# A nanobody against the loops of a pentapeptide repeat protein

An aspartate, set between a threonine and a leucine, places a negative charge right beside a hydrophobic patch on the target, a pentapeptide repeat-containing protein from Hyphomicrobiales. The binder is a nanobody. Every structure and binding effect described here is computed, and nothing has been measured.

Target sequence, possibly a single domain: MTQAARGETRREFRIDLSGTFIRRTDLSNADLEGADLRGADCAFVNFRGANLRDAMLDGTNLKGADLTGVRNLTRAQIARAIIDDQTILPSALAE

Starting nanobody: EVQLVESGGGVVQPGGSLRLSCVASRIDFRLRFFAWYRQTPGNQRDWLATILPDGSTKYADSVKGRFTVSRDNAKNTVYLQMNSLRPEDTALYYCRDITKNYWGQGTLVTVSS

The predicted pose of the binder on its target:
């Protein structure tokens, strides 16, 4: 069974932001649950307080992004993104 | 306070066209991300299209090629041009300011003969 035949039922509410240029924007408190951010350029984006539950972050550029107070973000999600020493992680993930 | 007001809905025959408008107030419109969604009774809202501040767009497969989202920063307005309408496009259509998670009240589109 191919993945397309079995798993292609549409995600009806998933917003697609993949590959987009959103650098330096204000997404504070945004509800981005389930959002597709793969490959998006989110450098220096303000994510303070945003909900990132189940957001797809593969290859997402988060250099310099402010993730203070981001809700529902897991270490596994952030591990798939690109971060640097200017990225501010939520306290639950900062160590 | 941010307000989003959708308009342009109505009754149209299959194959017809409608243009929806979403007027935003009390925001710095140029910096905002907008999306269109629709909802049918008994179902969750479906994402249809996104437009970014630089004018770039993304579309759901179900509407790609038939719907076009655009923005006019001078009028603080987001548009959804809907062509080749089908009965299954009948729904309440919502504009969303993704940046701050604001929604309008919706505008009804009915596609029927």
């Amino acid at each position: 069974m191919t993945q397309a035949a079995r798993g292609e039922t549409r995600r009806e509410f998933r917003i697609d932001l993949s590959g987009t240029f959103i650098r330096r924007t204000d997404l504070s408190n945004a509800d981005l649950e389930g959002a597709d951010l793969r490959g998006a350029d989110c450098a220096f984006v303000n994510f303070r307080g945003a909900n990132l539950r189940d957001a797809m972050l593969d290859g997402t550029n988060l250099k310099g992004a402010d993730l203070t107070g981001v809700r529902n973000l897991t270490r596994a999600q952030i591990a798939r993104a690109i971060i640097d020493d200017q990225t501010i992680l939520p306290s639950a993930l900062a160590e | 306070e941010v307000q989003l007001v959708e308009s342009g809905g109505g009754v149209v025959q299959p194959g017809g066209s409608l243009r929806l408008s979403c007027v935003a107030s009390r925001i710095d419109f140029r910096l905002r991300f907008f999306a269109w969604y629709r909802q049918t009774p008994g179902n969750q809202r479906d994402w249809l299209a996104t437009i970014l501040p630089d004018g770039s767009t993304k579309y759901a497969d179900s509407v790609k090629g038939r719907f076009t989202v655009s923005r006019d920063n001078a009028k603080n307005t987001v548009y959804l041009q809907m062509n080749s309408l089908r009965p299954e496009d009948t729904a309440l259509y919502y504009c969303r300011d993704i940046t701050k998670n604001y929604w309008g009240q919706g505008t009804l589109v009915t596609v029927s003969s």

Numbering is sequential along each chain and follows no antibody scheme. That aspartate is the target's Asp26, and the binder's Lys100, in CDR3, forms a salt bridge with it. Elsewhere, binder Phe33 in CDR1 rests on target Ile22, Thr25 and Leu27, while Lys58 in CDR2 hydrogen-bonds to target Ser18. Framework Gln44 and Trp47 cover the target from Glu12 to Asp16. Each mutant is made from, and compared with, the best sequence so far, called the working design.

## 1. Positions 32, 55 and 99

With tyrosine in place of Arg32, serine in place of Gly55 and asparagine in place of Thr99, predicted affinity is higher. Positions 32 and 55 make no stable contact before or after. Thr99 leaned on target Leu27, whereas Asn99 hydrogen-bonds to the backbone of target Asp26, a plausible but unisolated source of the gain. All three substitutions enter the working design.

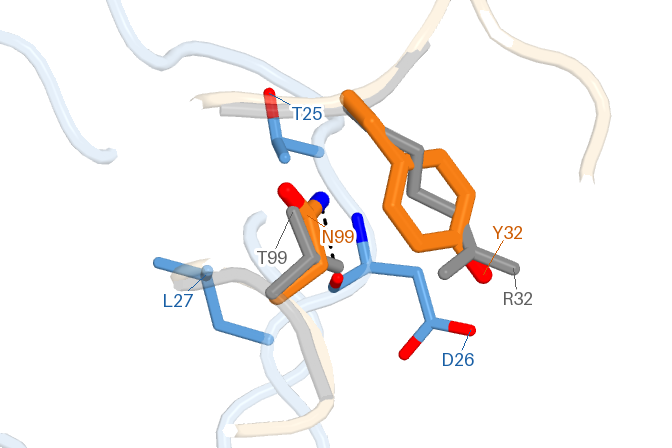
Asn99 and Tyr32 near target Thr25, Asp26 and Leu27, with old side chains gray, new ones orange and the target blue. Dashes in these pictures mark polar contacts in a single prediction; some don't hold up in repeat predictions, and the text doesn't count them.

## 2. Positions 50 and 99

Leucine in place of Thr50 and threonine in place of Asn99 lower predicted affinity. Leu50, in CDR2, packs against target Leu17, and binder Leu52 picks up target Ile22. Thr99, however, loses the bond to Asp26, which may outweigh the added packing. Neither substitution stays.

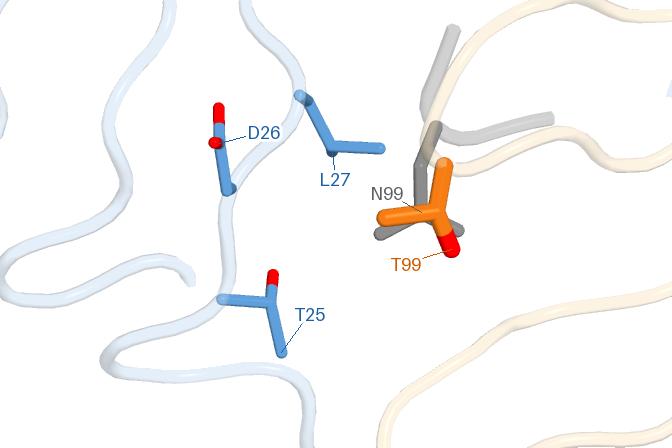
Threonine in place of Asn99, near target Thr25, Asp26 and Leu27.

## 3. Positions 31, 54 and 98

This mutant has glycine in place of Leu31, serine in place of Asp54 and proline in place of Ile98, and the modelled interface deteriorates sharply. No reliable complex emerges. Only Ile98 had a firm contact, with target Ile15, and proline might both sacrifice it and distort CDR3. The working design stands.

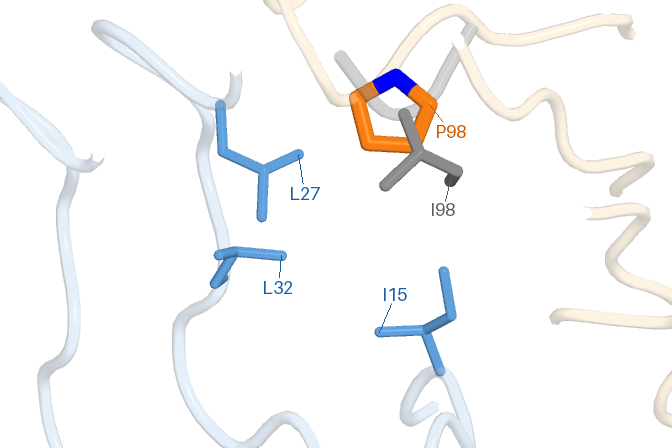
Proline in place of Ile98, with target Ile15, Leu27 and Leu32.

## 4. Positions 54 and 96

Predicted affinity is lower with alanine in place of Asp54 and glutamine in place of Arg96. Asp54 only grazed target Phe21, but Arg96 hydrogen-bonded to the backbone of target Asp31. Neither replacement holds a contact, so the shorter, uncharged glutamine seems the likelier cause. Both are dropped.

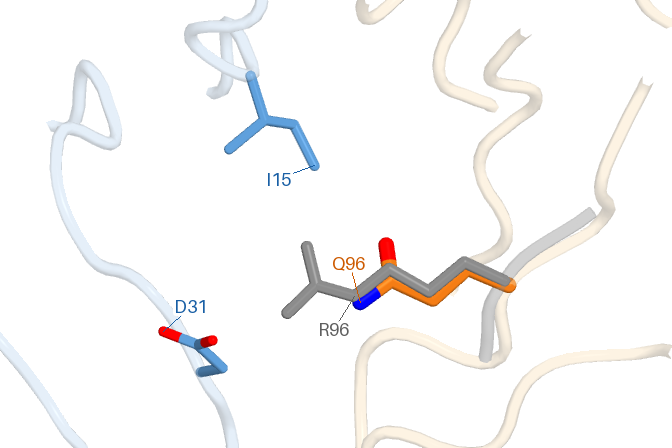
Glutamine in place of Arg96, with target Ile15 and Asp31.

## 5. Positions 33 and 54

Leucine in place of Phe33 and glutamate in place of Asp54 leave predicted affinity about level. Leu33 only brushes target Ile22 and Thr25, where the ring packed, and Glu54 stays marginal at Phe21. Binder Leu52 gains Ile22, while the framework loses contacts with target Arg11 and Glu12. These shifts may cancel, and the mutant is not adopted.

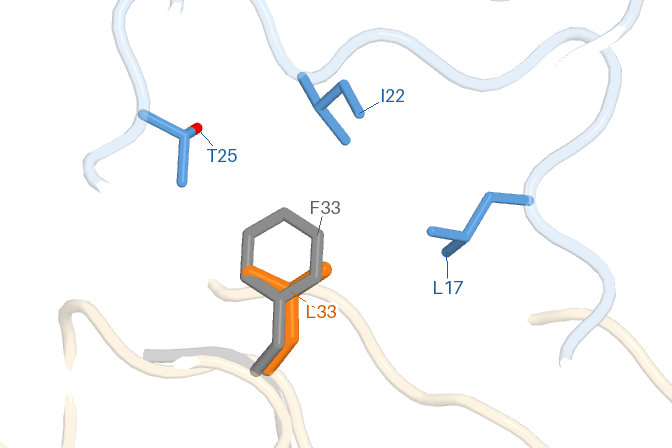
Leucine in place of Phe33, beside target Leu17, Ile22 and Thr25.

## 6. Positions 33 and 101

With leucine in place of Phe33 and serine in place of Asn101, the modelled interface improves greatly. Asn101 hardly reached target Asp31, but the smaller serine settles against it and hydrogen-bonds to its backbone. Binder Lys100 adds a bond to the backbone of target Ser28, and Leu52 again gains Ile22. Since Leu33 brought no net gain alongside Glu54, serine is probably the main contributor. Both join the working design.

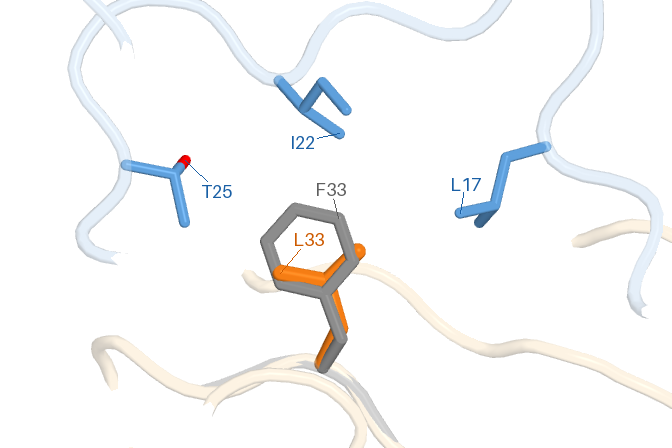
Leucine in place of Phe33, facing target Leu17, Ile22 and Thr25.

## 7. Positions 50, 99 and 101

Isoleucine in place of Thr50, glycine in place of Asn99 and phenylalanine in place of Ser101 make predicted affinity much lower. The model cannot place this binder with confidence. Neither CDR3 replacement has a side chain able to bond to the backbone of target Asp26 or Asp31, which may explain the result. None is retained.

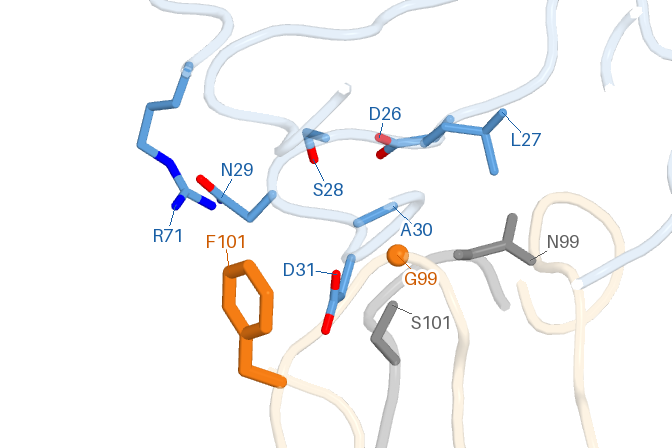
Gly99 and Phe101 with the target stretch from Asp26 to Asp31.

## 8. Positions 52, 100 and 101

The modelled interface deteriorates badly with glycine in place of Leu52, glutamate in place of Lys100 and asparagine in place of Ser101. Packing on target Thr20 and Ile22 goes with the leucine. Glu100 loses Asp26 and Ser28, as expected of an acid facing an acid, and Asn101 only skims Asp31. Binder Lys58 also loses a salt bridge to target Asp16. New packing between binder Thr50 and target Leu17 evidently cannot compensate, and the mutant is discarded.

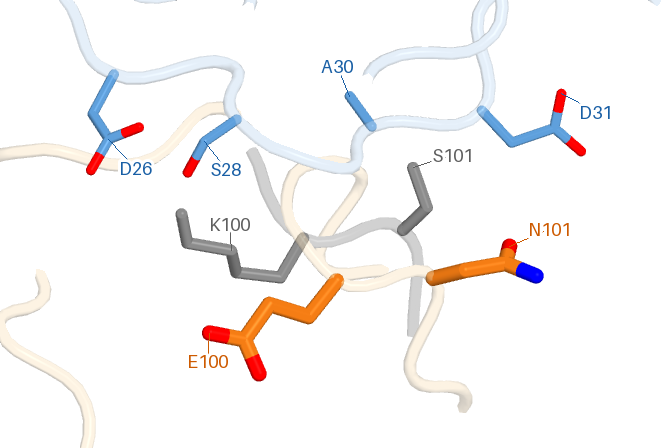
Asn101 and Glu100 near target Asp26, Ser28 and Asp31.

## 9. Positions 33 and 99

Given aspartate in place of Leu33 and lysine in place of Asn99, predicted affinity is far lower. The binder's position becomes uncertain. Leu33 lay near target Leu17 and Ile22, and Asn99 by now also packed on Leu27, so both new charges probably meet hydrophobic surface. The working design is unchanged.

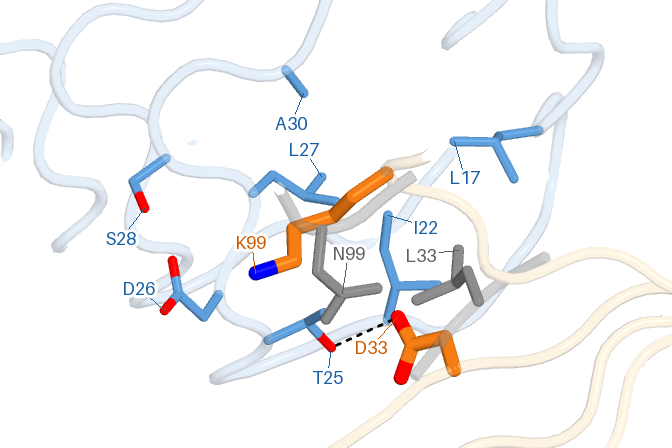
Lys99 and Asp33 with target Leu17, Ile22, Asp26 and Leu27.

## 10. Positions 99, 100 and 101

Phenylalanine in place of Asn99, tryptophan in place of Lys100 and threonine in place of Ser101 bring a steep deterioration of the modelled interface. No trustworthy arrangement is found. The original trio bonded to target Asp26, Ser28 and Asp31, and bulky aromatics presumably cannot reproduce that polar network. All three are set aside.

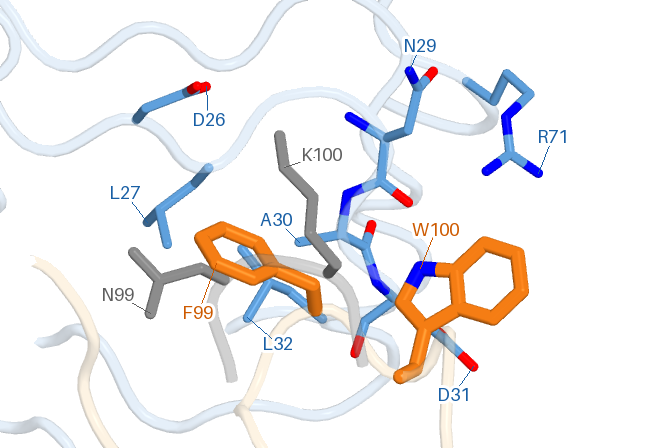
Phe99 and Trp100 near target Asp26, Leu27 and Asp31, with the mutant overlaid on the working design's pose.

## 11. Positions 96, 100 and 101

Here isoleucine in place of Arg96, glutamine in place of Lys100 and asparagine in place of Ser101 give much lower predicted affinity. Both backbone bonds to target Asp31 disappear, as does the hold on Asp26 and Ser28, although binder Tyr32 now rests on Asp26. Removing two positive charges from a loop facing aspartates is probably costly. Nothing carries forward.

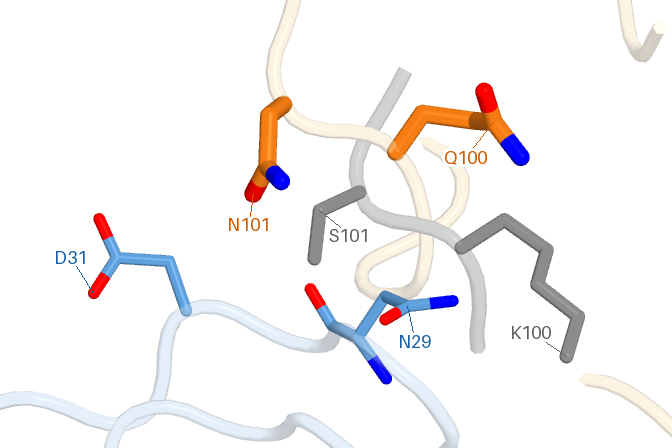
Asn101 and Gln100 near target Asn29 and Asp31, with the old binder overlaid on the new pose.

## 12. Positions 33 and 96

The modelled interface holds roughly steady with isoleucine in place of Leu33 and lysine in place of Arg96. Ile33 touches the hydrophobic patch as lightly as leucine did. Lys96 loses the bond to target Asp31 but stays close, suggesting that charge matters more here than that bond. Binder Asp61 gains a backbone bond to target Glu12, while Lys58 loses its bridge to Asp16. The working design remains.

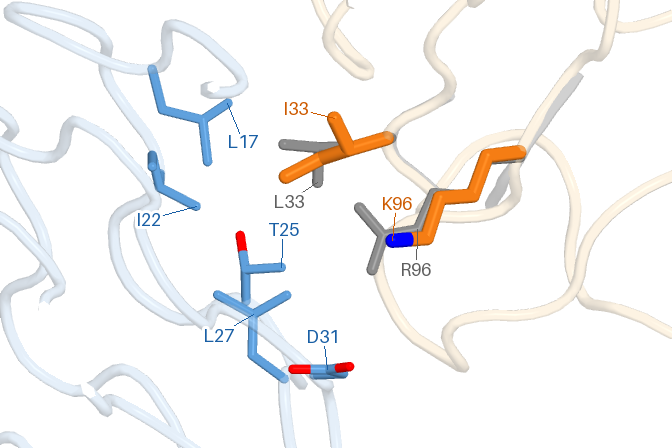
Ile33 and Lys96 with target Leu17, Ile22, Leu27 and Asp31.

## 13. Positions 33, 52 and 98

Predicted affinity is drastically lower with phenylalanine in place of Leu33, isoleucine in place of Leu52 and tyrosine in place of Ile98. No dependable complex forms. Earlier designs accommodated Phe33, so suspicion falls on tyrosine crowding target Ile15, or on isoleucine fitting Thr20 and Ile22 poorly. The mutant is dropped.

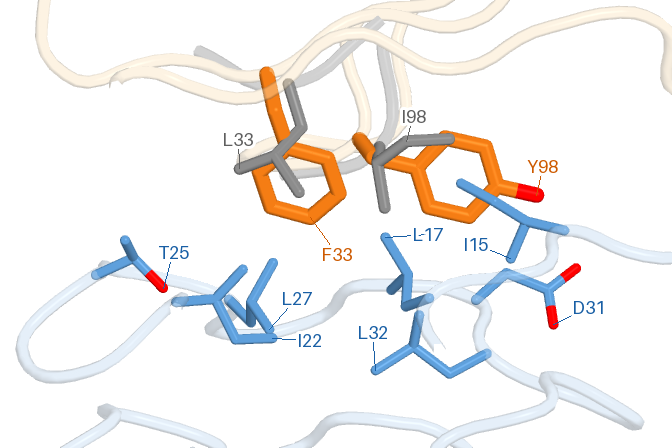
Tyr98 and Phe33 with target Ile15, Leu17, Ile22 and Leu27.

## 14. Positions 33 and 96

With tyrosine in place of Leu33 and serine in place of Arg96, the modelled interface deteriorates severely. The model settles on no convincing placement. Serine is probably too short to reach target Asp31 and lacks the charge, while tyrosine may push a hydroxyl toward Leu17 and Ile22. Neither is kept.

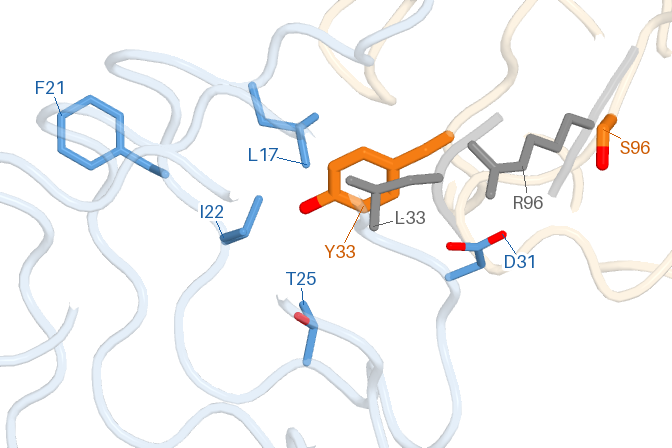
Tyr33 and Ser96 with target Leu17, Ile22, Thr25 and Asp31.

## 15. Positions 52 and 58

Glutamate in place of Leu52 and valine in place of Lys58 leave predicted affinity far lower. The binding mode is unresolved. Valine cannot supply lysine's salt bridge to target Asp16 or its bonds to Ser18, and glutamate probably suits Thr20 and Ile22 poorly. The working design keeps its CDR2.

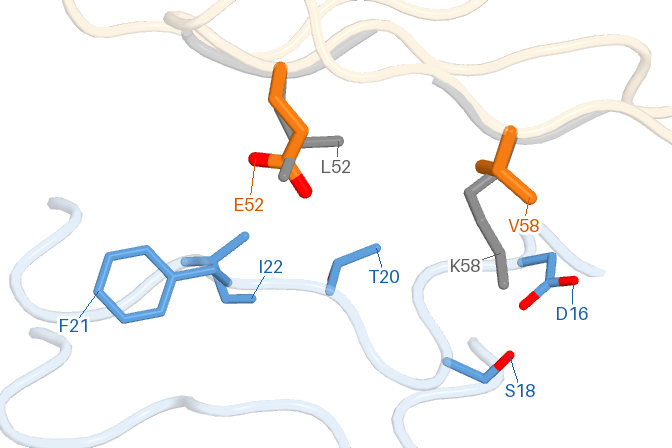
Glu52 and Val58 near target Asp16, Ser18, Thr20 and Ile22, with the mutant overlaid on the working design's pose.

## 16. Positions 58 and 101

Arginine in place of Lys58 and asparagine in place of Ser101 make the modelled interface deteriorate markedly. Arg58 preserves the polar contacts with target Asp16 and Ser18. Asn101 still packs on Asp31 but loses the backbone bond, and binder Lys100 loses its bridge to Asp26. That points toward position 101, without clearing arginine. Neither is adopted.

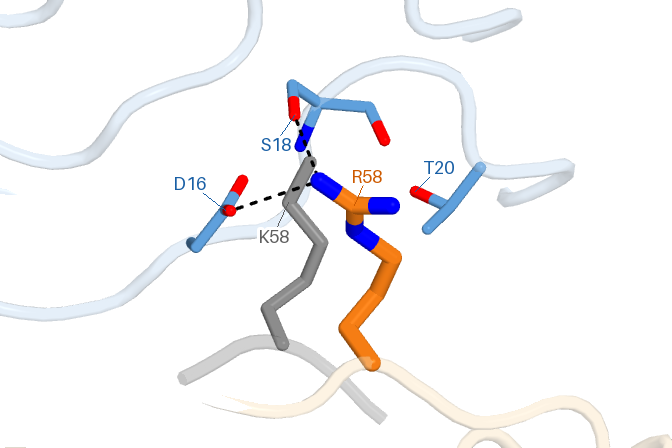
Arginine in place of Lys58, beside target Asp16, Ser18 and Thr20.

## What this target asks of a binder

The best design is mutant 6, carrying Tyr32, Leu33, Ser55, Asn99 and Ser101. Its interface is confidently modelled, and its predicted affinity is much higher than at the start.

Final nanobody: EVQLVESGGGVVQPGGSLRLSCVASRIDFRLYLFAWYRQTPGNQRDWLATILPDSSTKYADSVKGRFTVSRDNAKNTVYLQMNSLRPEDTALYYCRDINKSYWGQGTLVTVSS

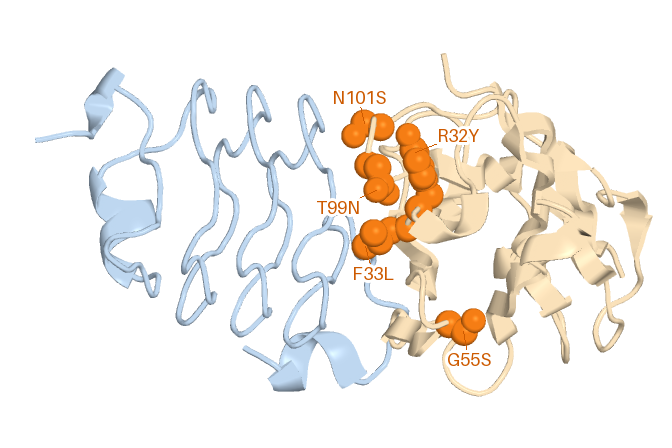
The final complex, with the target pale blue, the binder pale orange and side chains that differ from the start as orange spheres.

The predictions favor a polar, positively charged CDR3: Asn99 bonding to the backbone of target Asp26, Lys100 engaging Asp26 and Ser28, a small serine at 101 against Asp31, and arginine or perhaps lysine at 96. In CDR2, they favor Lys58 for target Asp16 and Ser18.

Around these bonds, the models prefer moderate hydrophobic side chains, with binder Leu52 on target Thr20 and Ile22, Ile98 on Ile15, and leucine or isoleucine at 33. Framework Gln44 and Trp47 cover the target from Phe13 to Asp16.

They disfavor removing the positive charges, putting acids at 33, 52 or 100, placing proline at 98 or aromatics at 98 to 101, and restoring Asn101. Because every mutant combines substitutions, these preferences for individual positions remain inferences.